# Fitting antibody loops to a DUF4258 protein

An acidic, largely polar surface is hard to grip: its carboxylates are already well served by water, and it offers little hydrophobic area to bury. This site, on a DUF4258 domain-containing protein from Alphaproteobacteria, spreads aspartates and glutamates across loops and short strands. The binder is an antibody Fv.

Target sequence: MKPIVFAPQAPFKIAQRRLWSTWVERCVRQPDWIENDPTDPTVERRFAVIPEHDARVLRVAVRETEREFFVISAFFDRGARKRHAAKHL

Starting Fv: VH: QVQLVESGGGVVQPGRSLRLSCASSGFKVINSSIHWVRQPPGKGLEWVAFIKIGRGGKYYSDSVKGRFTISRDNSKNTVYLQMNSLRAEDTALYYCARLVPDRFGSIALDYWGQGTLVTVSS VL: EIVLTQSPSSLSASVQDRVTITCRASQVVNKFTAWFQQKPGKAPKLLIYAASNLESGVPSRFRGSGSGTDFTLTISSLQPEDFATYYCQQYGTPSATFGGGTKVDIK

Predicted complex (target, then binder):
Amino acid sequence: MKPIVFAPQAPFKIAQRRLWSTWVERCVRQPDWIENDPTDPTVERRFAVIPEHDARVLRVAVRETEREFFVISAFFDRGARKRHAAKHL
Amino acid sequence: QVQLVESGGGVVQPGRSLRLSCASSGFKVINSSIHWVRQPPGKGLEWVAFIKIGRGGKYYSDSVKGRFTISRDNSKNTVYLQMNSLRAEDTALYYCARLVPDRFGSIALDYWGQGTLVTVSS
Amino acid sequence: EIVLTQSPSSLSASVQDRVTITCRASQVVNKFTAWFQQKPGKAPKLLIYAASNLESGVPSRFRGSGSGTDFTLTISSLQPEDFATYYCQQYGTPSATFGGGTKVDIK
């Protein structure tokens, strides 16, 4: 398995770091869906519904390289479910 | 040492099908984006299709969308281009090429094969 | 889709001349551009990536510049082995498109 490496400026919450890290890893390795980043062709937005956090959608910006998944950002995206549903009508 | 070798070109009639292969060594095709680029005799380069690293998907130029299908067989370390409903304007030398970004996204098509010629004529 | 307009389509120059080739994108591609050299009967060879980064093993007389929509390849002192056709490429969208090419001939 490719390692997951966080960018130095990647945002996180200290109080929830282990749960957040577990959710990010799940999103990177087993995304529910993937979109291209609109401004960087080497970056993907990976999305996962997190049942244990009120079914909120986690969005992870990641660059997959030959050797790693390089995580650029991660946060809960309130609009992601609606945008995804609209694309698949 | 990175190497890509195209094969499967030939002379075919319009409307027929052909499958090109891009056999790769020195890297795993799942860990790269693989592009097909064609060049009609005496003309410039034209991007045809690519399969993105990992789960990133498949993309086609408008000129081939619906007729060509790109695929990857990781066990054979090979990328394929299935070309259906061939037309005279598909006549070209077909290259495969590798794209591998670094963690900062700084890379382009760095290795190319030698090409395989497809001639579509009646 | 993004169209790349390359200028000139051909040029003639003498050995030691400074050569400049331009590439204009129909939309902003930031620095996601590359330059290739192709000699007859050969596969294209990467010269410049990310608009300005010199590929390993490429002579330092080649220089890329630009961002956004306007990009330039400069050869500071043309050599006999630089006879070729040069292509710009954008990879800033899933549709990785090429310019029409610039043929460089010696006078």
């Amino acid at each position: 398995m490719k390692p997951i490496v966080f960018a130095p400026q990647a945002p996180f919450k200290i109080a929830q770091r282990r749960l957040w890290s577990t959710w990010v890893e799940r999103c990177v390795r087993q995304p529910d869906w993937i979109e291209n980043d609109p401004t960087d062709p080497t970056v993907e937005r990976r999305f996962a519904v997190i049942p244990e956090h009120d079914a909120r959608v986690l969005r992870v910006a990641v660059r997959e390289t030959e050797r790693e998944f390089f995580v650029i950002s991660a946060f809960f995206d309130r609009g992601a479910r609606k945008r995804h549903a609209a694309k698949h009508l | 040492q990175v190497q890509l070798v195209e094969s499967g070109g030939g002379v075919v009639q319009p409307g027929r099908s052909l499958r090109l292969s891009c056999a790769s060594s020195g890297f795993k095709v799942i860990n790269s984006s693989i592009h097909w680029v064609r060049q009609p005799p005496g003309k410039g380069l034209e991007w045809v299709a690519f399969i993105k690293i990992g789960r990133g998907g498949k993309y086609y130029s408008d000129s081939v969308k619906g007729r060509f299908t790109i695929s990857r067989d990781n066990s054979k370390n090979t990328v394929y281009l299935q070309m259906n409903s061939l037309r005279a304007e598909d006549t070209a030398l077909y290259y495969c090429a590798r794209l591998v970004p670094d963690r900062f996204g700084s890379i382009a098509l760095d290795y190319w094969g030698q090409g395989t010629l497809v001639t579509v004529s009646s | 889709e993004i169209v790349l307009t390359q200028s000139p389509s051909s040029l003639s120059a003498s050995v030691q001349d400074r050569v400049t080739i331009t590439c204009r994108a129909s939309q902003v591609v930031n620095k996601f551009t590359a330059w290739f050299q192709q000699k007859p009967g050969k596969a294209p060879k990467l010269l410049i990536y990310a608009a300005s980064n010199l590929e390993s093993g490429v002579p330092s007389r080649f220089r890329g510049s630009g961002s956004g929509t306007d990009f330039t390849l400069t050869i500071s002192s043309l050599q006999p082995e630089d006879f070729a056709t040069y292509y710009c490429q954008q990879y800033g969208t899933p549709s990785a498109t090429f310019g029409g090419g610039t043929k460089v001939d010696i006078k």

All structures and outcomes here are computed, and none has been checked by experiment. Numbering is sequential along each chain. Each candidate is made from the best design so far, the template, and compared with it.

## 1. Light-chain S95T

Light-chain S95, in CDR-L3, has no steady contact with the target. Computed binding is essentially unchanged, and the template stays. Threonine makes no lasting contact either, so its extra methyl probably has nothing to engage.

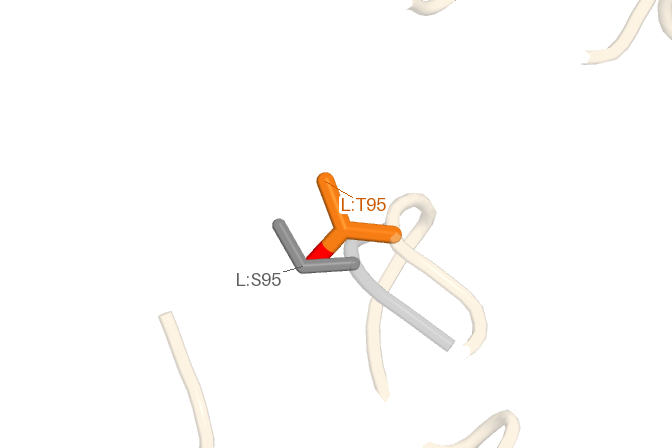
Light-chain S95T, with no target residue near enough to draw; close-ups show old side chains gray, new ones orange and target residues blue. Dashes in these pictures mark polar contacts in a single prediction; some don't hold up in repeat predictions, and the text doesn't count them.

## 2. Heavy-chain N31D and light-chain G92I

Heavy-chain N31 (CDR-H1) hydrogen-bonds to target K2 and rests against target E66, while light-chain G92 (CDR-L3) grazes target P41. Computed binding goes down sharply, and the complex cannot be modelled with confidence. Aspartate may repel E66, or isoleucine may crowd its loop; the pair does not separate these effects.

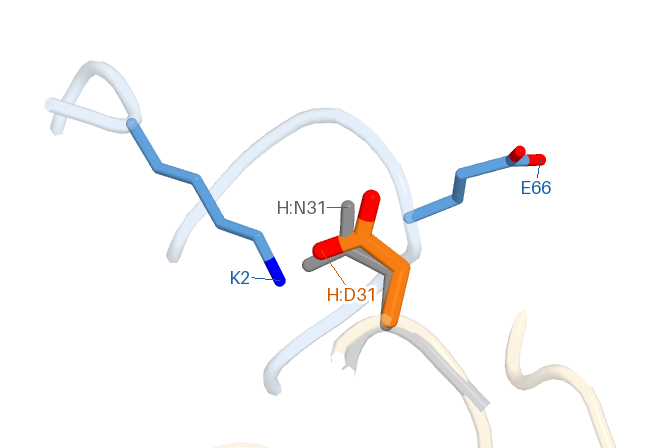
Heavy-chain N31D laid onto the template's pose, with target K2 and E66.

## 3. Heavy-chain I53R and G54N

In CDR-H2, I53 packs against target E64 and T65, and G54 brushes E64. The pair sends computed binding far down, leaving no dependable pose. Arginine might seem suited to a nearby glutamate, but two larger side chains may not fit here.

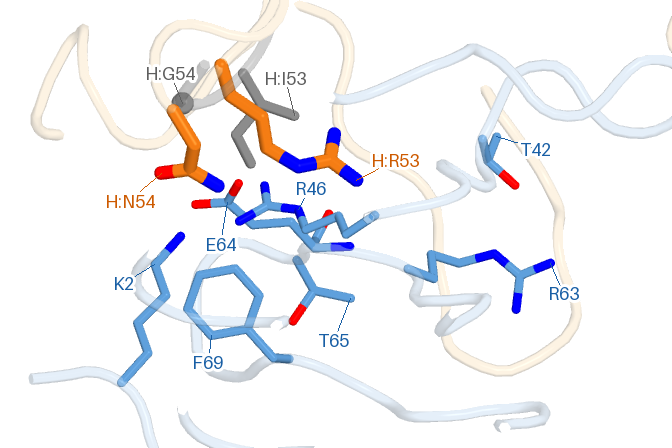
Heavy-chain I53R and G54N overlaid on the template's pose, with target residues including E64 and T65.

## 4. Heavy-chain G105K

G105, in CDR-H3, lies just within reach of target T42 and R63. Computed binding goes down, and the Fv's placement becomes uncertain. The loop may need glycine's small size or backbone freedom.

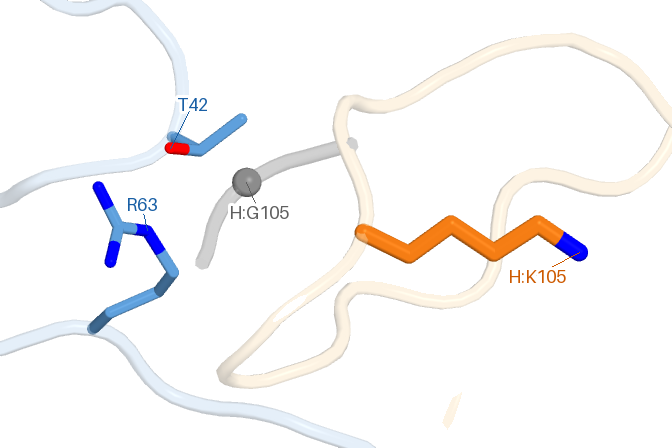
Heavy-chain G105K laid onto the template's pose, beside target T42 and R63.

## 5. Light-chain F32Y and P94F

F32 (CDR-L1) packs against target D40 and P41, and P94 (CDR-L3) only skims target N36. Computed binding goes up, and both mutations enter the template.

Y32 keeps the ring packing and adds a hydrogen bond to D40, whose carboxylate suits a hydroxyl donor. F94 lies against N36. Neighboring light-chain T93 now also meets N36 and hydrogen-bonds to the backbone of target D37. Either mutation, or both, could account for the gain.

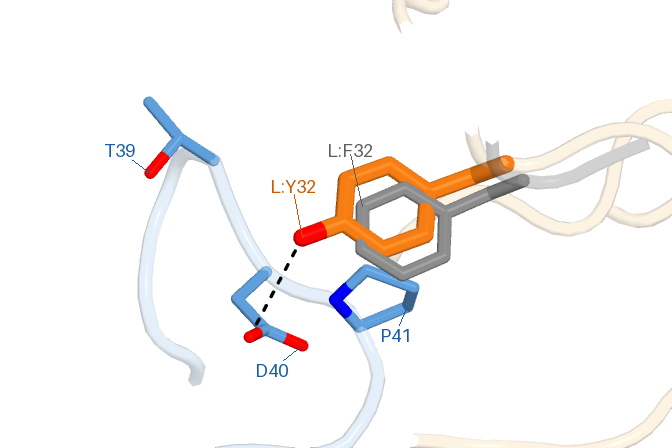
Light-chain F32Y with target T39, D40 and P41.

## 6. Heavy-chain V100K

V100, in CDR-H3, has marginal contact with target E66. With lysine, computed binding holds level, so the template keeps valine. K100 packs against E66 and forms a salt bridge with it. Light-chain Y32 reaches target T42, but light-chain F94 leaves target N36. The ion pair may only repay that loss and the cost of shedding water.

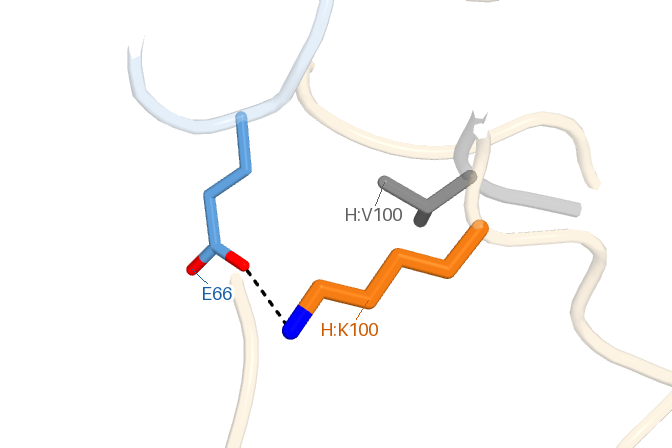
Heavy-chain V100K beside target E66.

## 7. Heavy-chain K52Q and R55L

In CDR-H2, K52 hydrogen-bonds to target N36, and R55 leans on target I34. A steep drop in computed binding follows, with no reliable pose. Removing two positive charges beside an acidic surface is a plausible cause, though neither mutation is isolated.

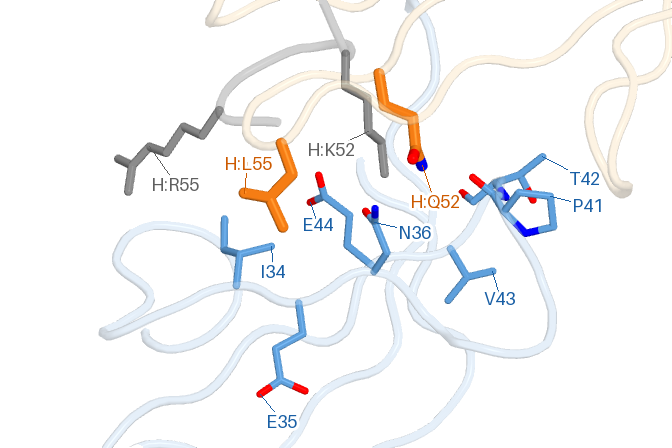
Heavy-chain K52Q and R55L, with target residues including I34, N36 and E44.

## 8. Light-chain Y32N

Y32 hydrogen-bonds to target D40 and covers D40 and P41. Asparagine brings computed binding down. N32 keeps no steady contact, and light-chain T93 loses target N36 and D37, although heavy-chain Y59 gains packing on N36. A short amide apparently cannot replace the ring's reach and flat face.

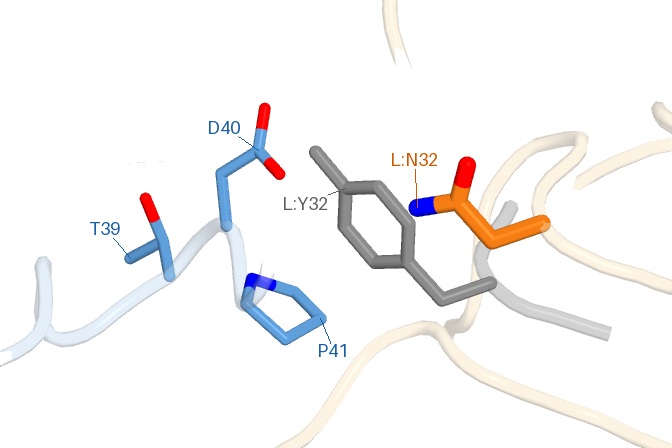
Light-chain Y32N with target T39, D40 and P41.

## 9. Heavy-chain R55Q

R55 rests on target I34. Computed binding barely moves, and the template stands. Glutamine still packs on I34, suggesting that this contact does not need a charge. In the light chain, F94 replaces Y32 against target P41, and T93 loses its contacts with target N36 and D37.

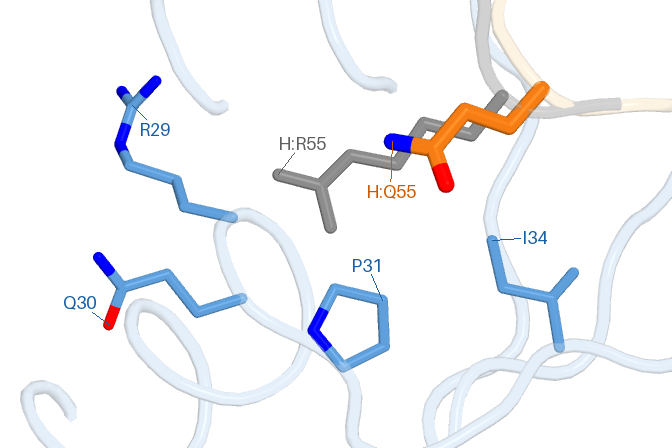
Heavy-chain R55Q near target R29, Q30, P31 and I34.

## 10. Heavy-chain G54P

G54 makes only glancing contact with target E64. Here computed binding goes down a long way. P54 grazes target E44 instead, heavy-chain I53 loses target E64 and T65, and heavy-chain N31 loses its bond to target K2. New contacts with target N36 and P38 do not compensate. Proline's constrained backbone probably reshapes CDR-H2.

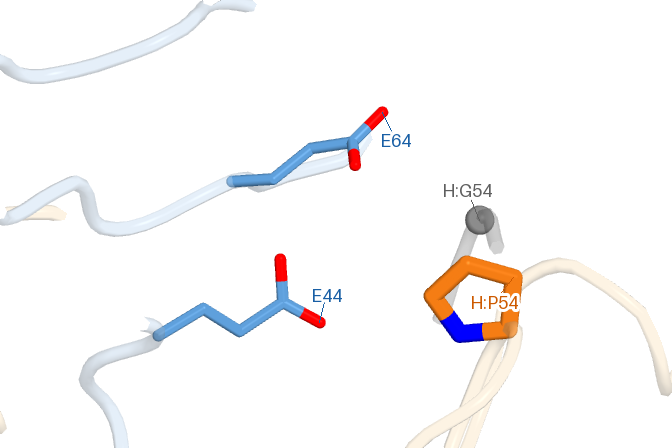
Heavy-chain G54P with target E44 and E64.

## 11. Heavy-chain G54I

The same glycine, at the edge of target E64, becomes isoleucine. Computed binding goes down. I54 packs on E64, but heavy-chain I53 no longer does, and the bond from heavy-chain N31 to target K2 disappears again. Together with proline, this suggests that a side chain here unseats its neighbors.

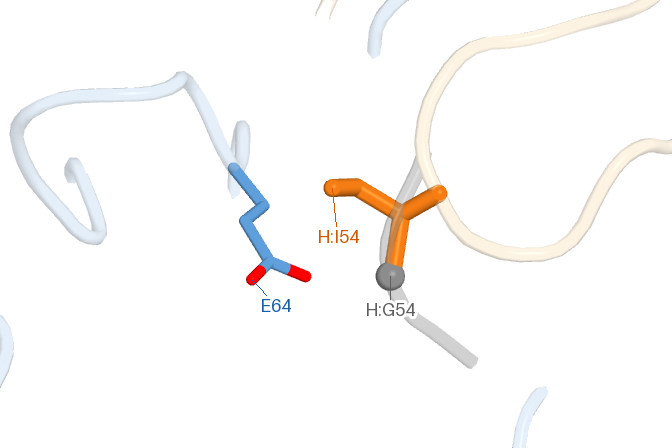
Heavy-chain G54I beside target E64.

## 12. Heavy-chain G105E

G105, lightly touching target T42 and R63, becomes glutamate. The result is lower computed binding. E105 finds no steady partner, even in R63, and light-chain T93 lets go of target N36 and D37. Since both charges do worse than glycine, size or loop shape is the likelier constraint.

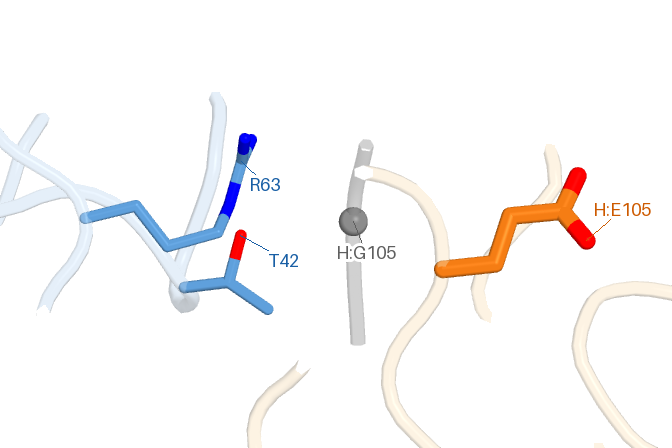
Heavy-chain G105E with target T42 and R63.

## 13. Light-chain G92R

G92 sits at the fringe of target P41. Computed binding falls steeply, and no trustworthy pose emerges. This mutation alone is enough for a large loss, so crowding in CDR-L3 may also have contributed to candidate 2.

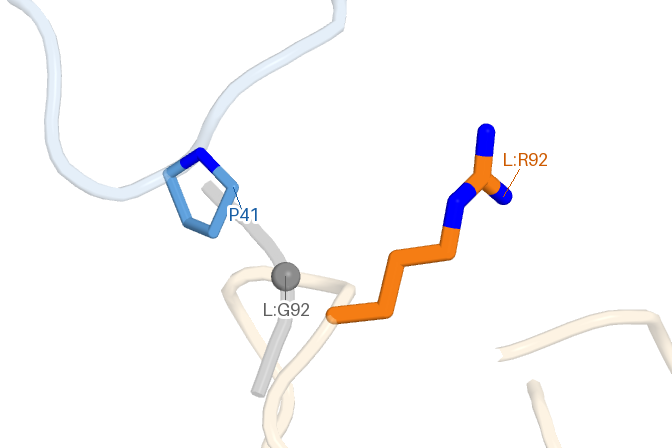
Light-chain G92R beside target P41.

## 14. Light-chain N30K and T93S

N30 (CDR-L1) has no steady target contact, while T93 packs on target N36 and hydrogen-bonds to the D37 backbone. Up goes computed binding, and the pair is carried forward.

K30 hydrogen-bonds to target T39. S93 retains the backbone bond and now packs on target P38, as does light-chain F94, while heavy-chain K52 settles against N36. Lysine's reach and serine's smaller size may both improve the fit to this loop, but their shares are unknown.

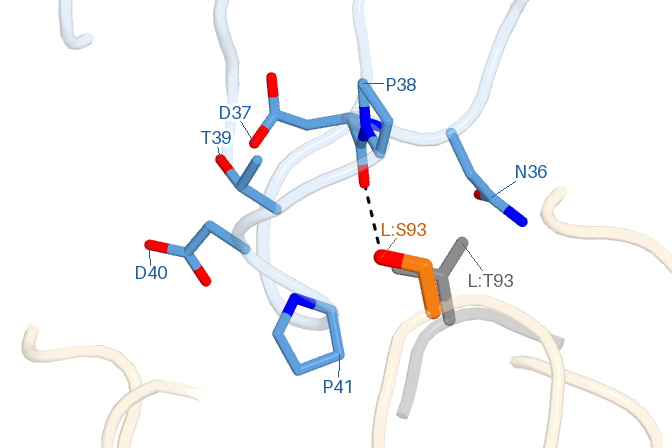
Light-chain T93S with the target stretch from N36 to P41.

## 15. Heavy-chain D102Y and light-chain F94I

Heavy-chain D102 (CDR-H3) brushes target R63 and T65, and light-chain F94 packs on target P38. Computed binding goes down heavily, with the pose unresolved. Losing an acid near R63 or a ring against proline could each be responsible.

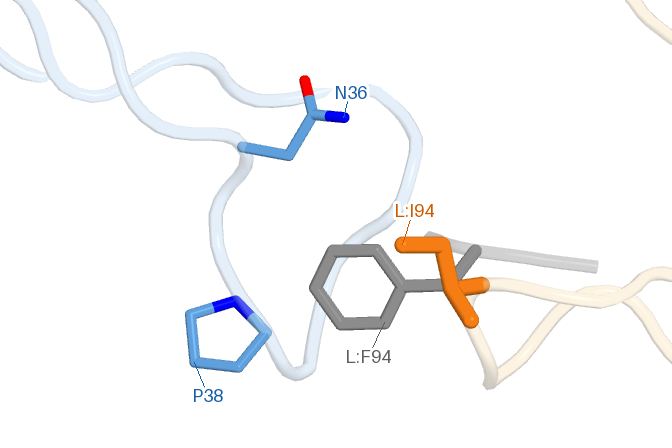
Light-chain F94I overlaid on the template's pose, with target N36 and P38.

## 16. Heavy-chain G56W and light-chain G92I

Heavy-chain G56 (CDR-H2) skims target N36 and E44, and light-chain G92 skims target P41. The loss in computed binding is large. W56 packs on target P31 and I34, while I92 still hardly reaches P41. Heavy-chain R55 loses I34, and heavy-chain K52 trades N36 and the P41 backbone for a salt bridge with E44. Tryptophan may displace its neighbors, but position 92 is already suspect.

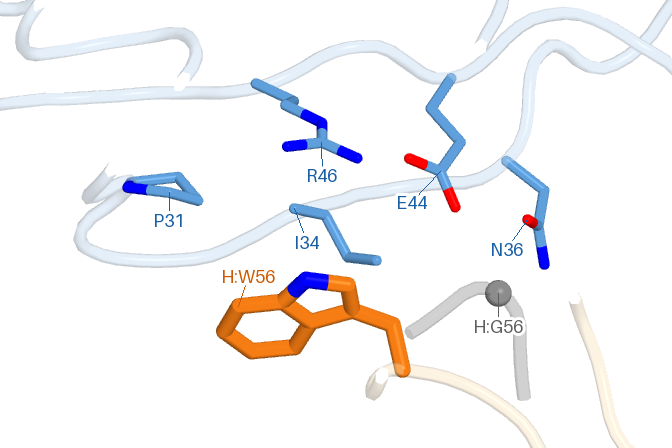
Heavy-chain G56W with target P31, I34, N36, E44 and R46.

## 17. Heavy-chain R55S and D102E

R55 lies against target I34, and D102 just reaches target R63 and T65. Computed binding goes far down, and the docking is uncertain. Serine may be too short for I34, or position 102 may not tolerate a longer side chain even with the same charge.

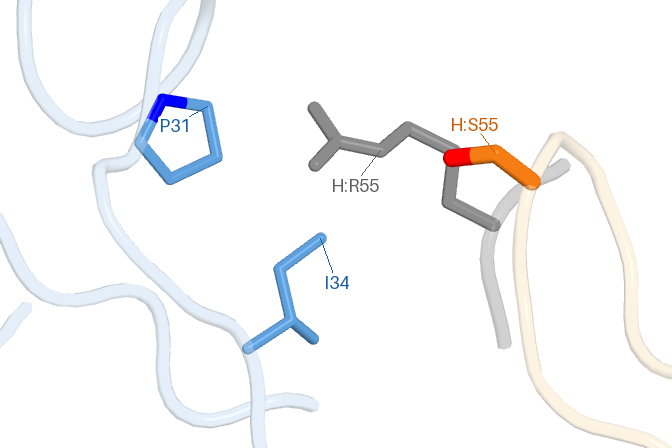
Heavy-chain R55S laid onto the template's pose, with target P31 and I34.

## 18. Light-chain Y91L

Y91, in CDR-L3, has slight contact with target P41. Computed binding goes up, and leucine joins the template. L91 touches P41 just as lightly, while light-chain Y32 gains packing on target T42. The smaller residue may let Y32 settle, though the contacts explain little: the same T42 contact appears in candidate 6 without a gain.

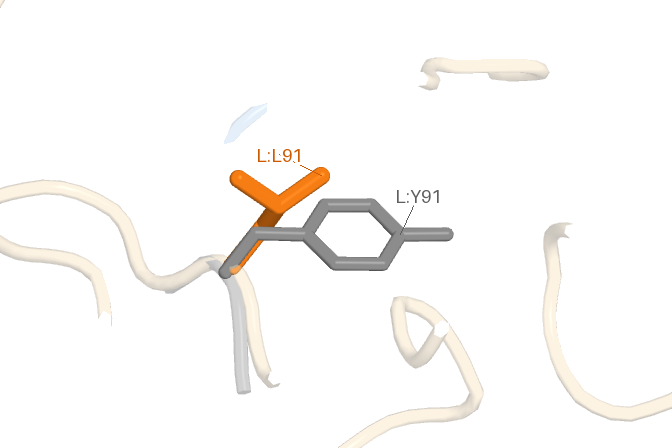
Light-chain Y91L, with no target residue near enough to draw.

## The resulting design

Candidate 18 is the best overall, carrying light-chain N30K, F32Y, Y91L, T93S and P94F with the original heavy chain. Its computed binding is far above the starting design's, and its modelled interface is moderately confident.

Final Fv: VH: QVQLVESGGGVVQPGRSLRLSCASSGFKVINSSIHWVRQPPGKGLEWVAFIKIGRGGKYYSDSVKGRFTISRDNSKNTVYLQMNSLRAEDTALYYCARLVPDRFGSIALDYWGQGTLVTVSS VL: EIVLTQSPSSLSASVQDRVTITCRASQVVKKYTAWFQQKPGKAPKLLIYAASNLESGVPSRFRGSGSGTDFTLTISSLQPEDFATYYCQQLGSFSATFGGGTKVDIK

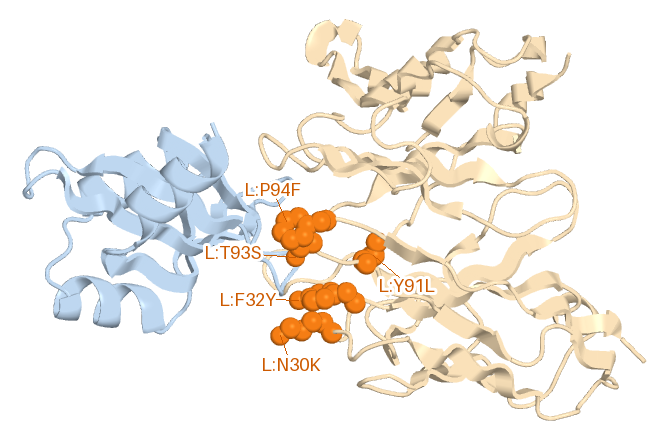
The final complex, with the target pale blue, the binder pale orange and the changed side chains as orange spheres.

## What this target wants from a binder

The predictions favor a close fit around target N36 to T42, combining rings with hydrogen-bond donors. In the light chain, Y32 bonds to D40 and covers P41 and T42, F94 lies on N36 and P38, small S93 bonds to the D37 backbone, and long K30 reaches T39. These four arrived in pairs, so their individual credit is uncertain. Leucine is favored over tyrosine at light-chain 91.

The heavy chain holds the rest of the modelled site. Polar K52 and Y59 meet target N36, N31 bonds to target K2, and I53 packs on target E64 and T65. Position 55 covers target I34 with either arginine or glutamine. Two residues never mutated also make contact: R103 pairs with target E68 and packs on target F70, and I107 rests on target P41 and T42.

The predictions favor keeping glycine at heavy-chain 54 and 105 and light-chain 92, and disfavor shrinking light-chain 32 to asparagine. Heavy-chain G56 and D102 deserve caution, although they changed only alongside other residues. Despite the site's acidity, an extra salt bridge brings no assured gain in computed binding, and bulk that displaces existing contacts is best avoided.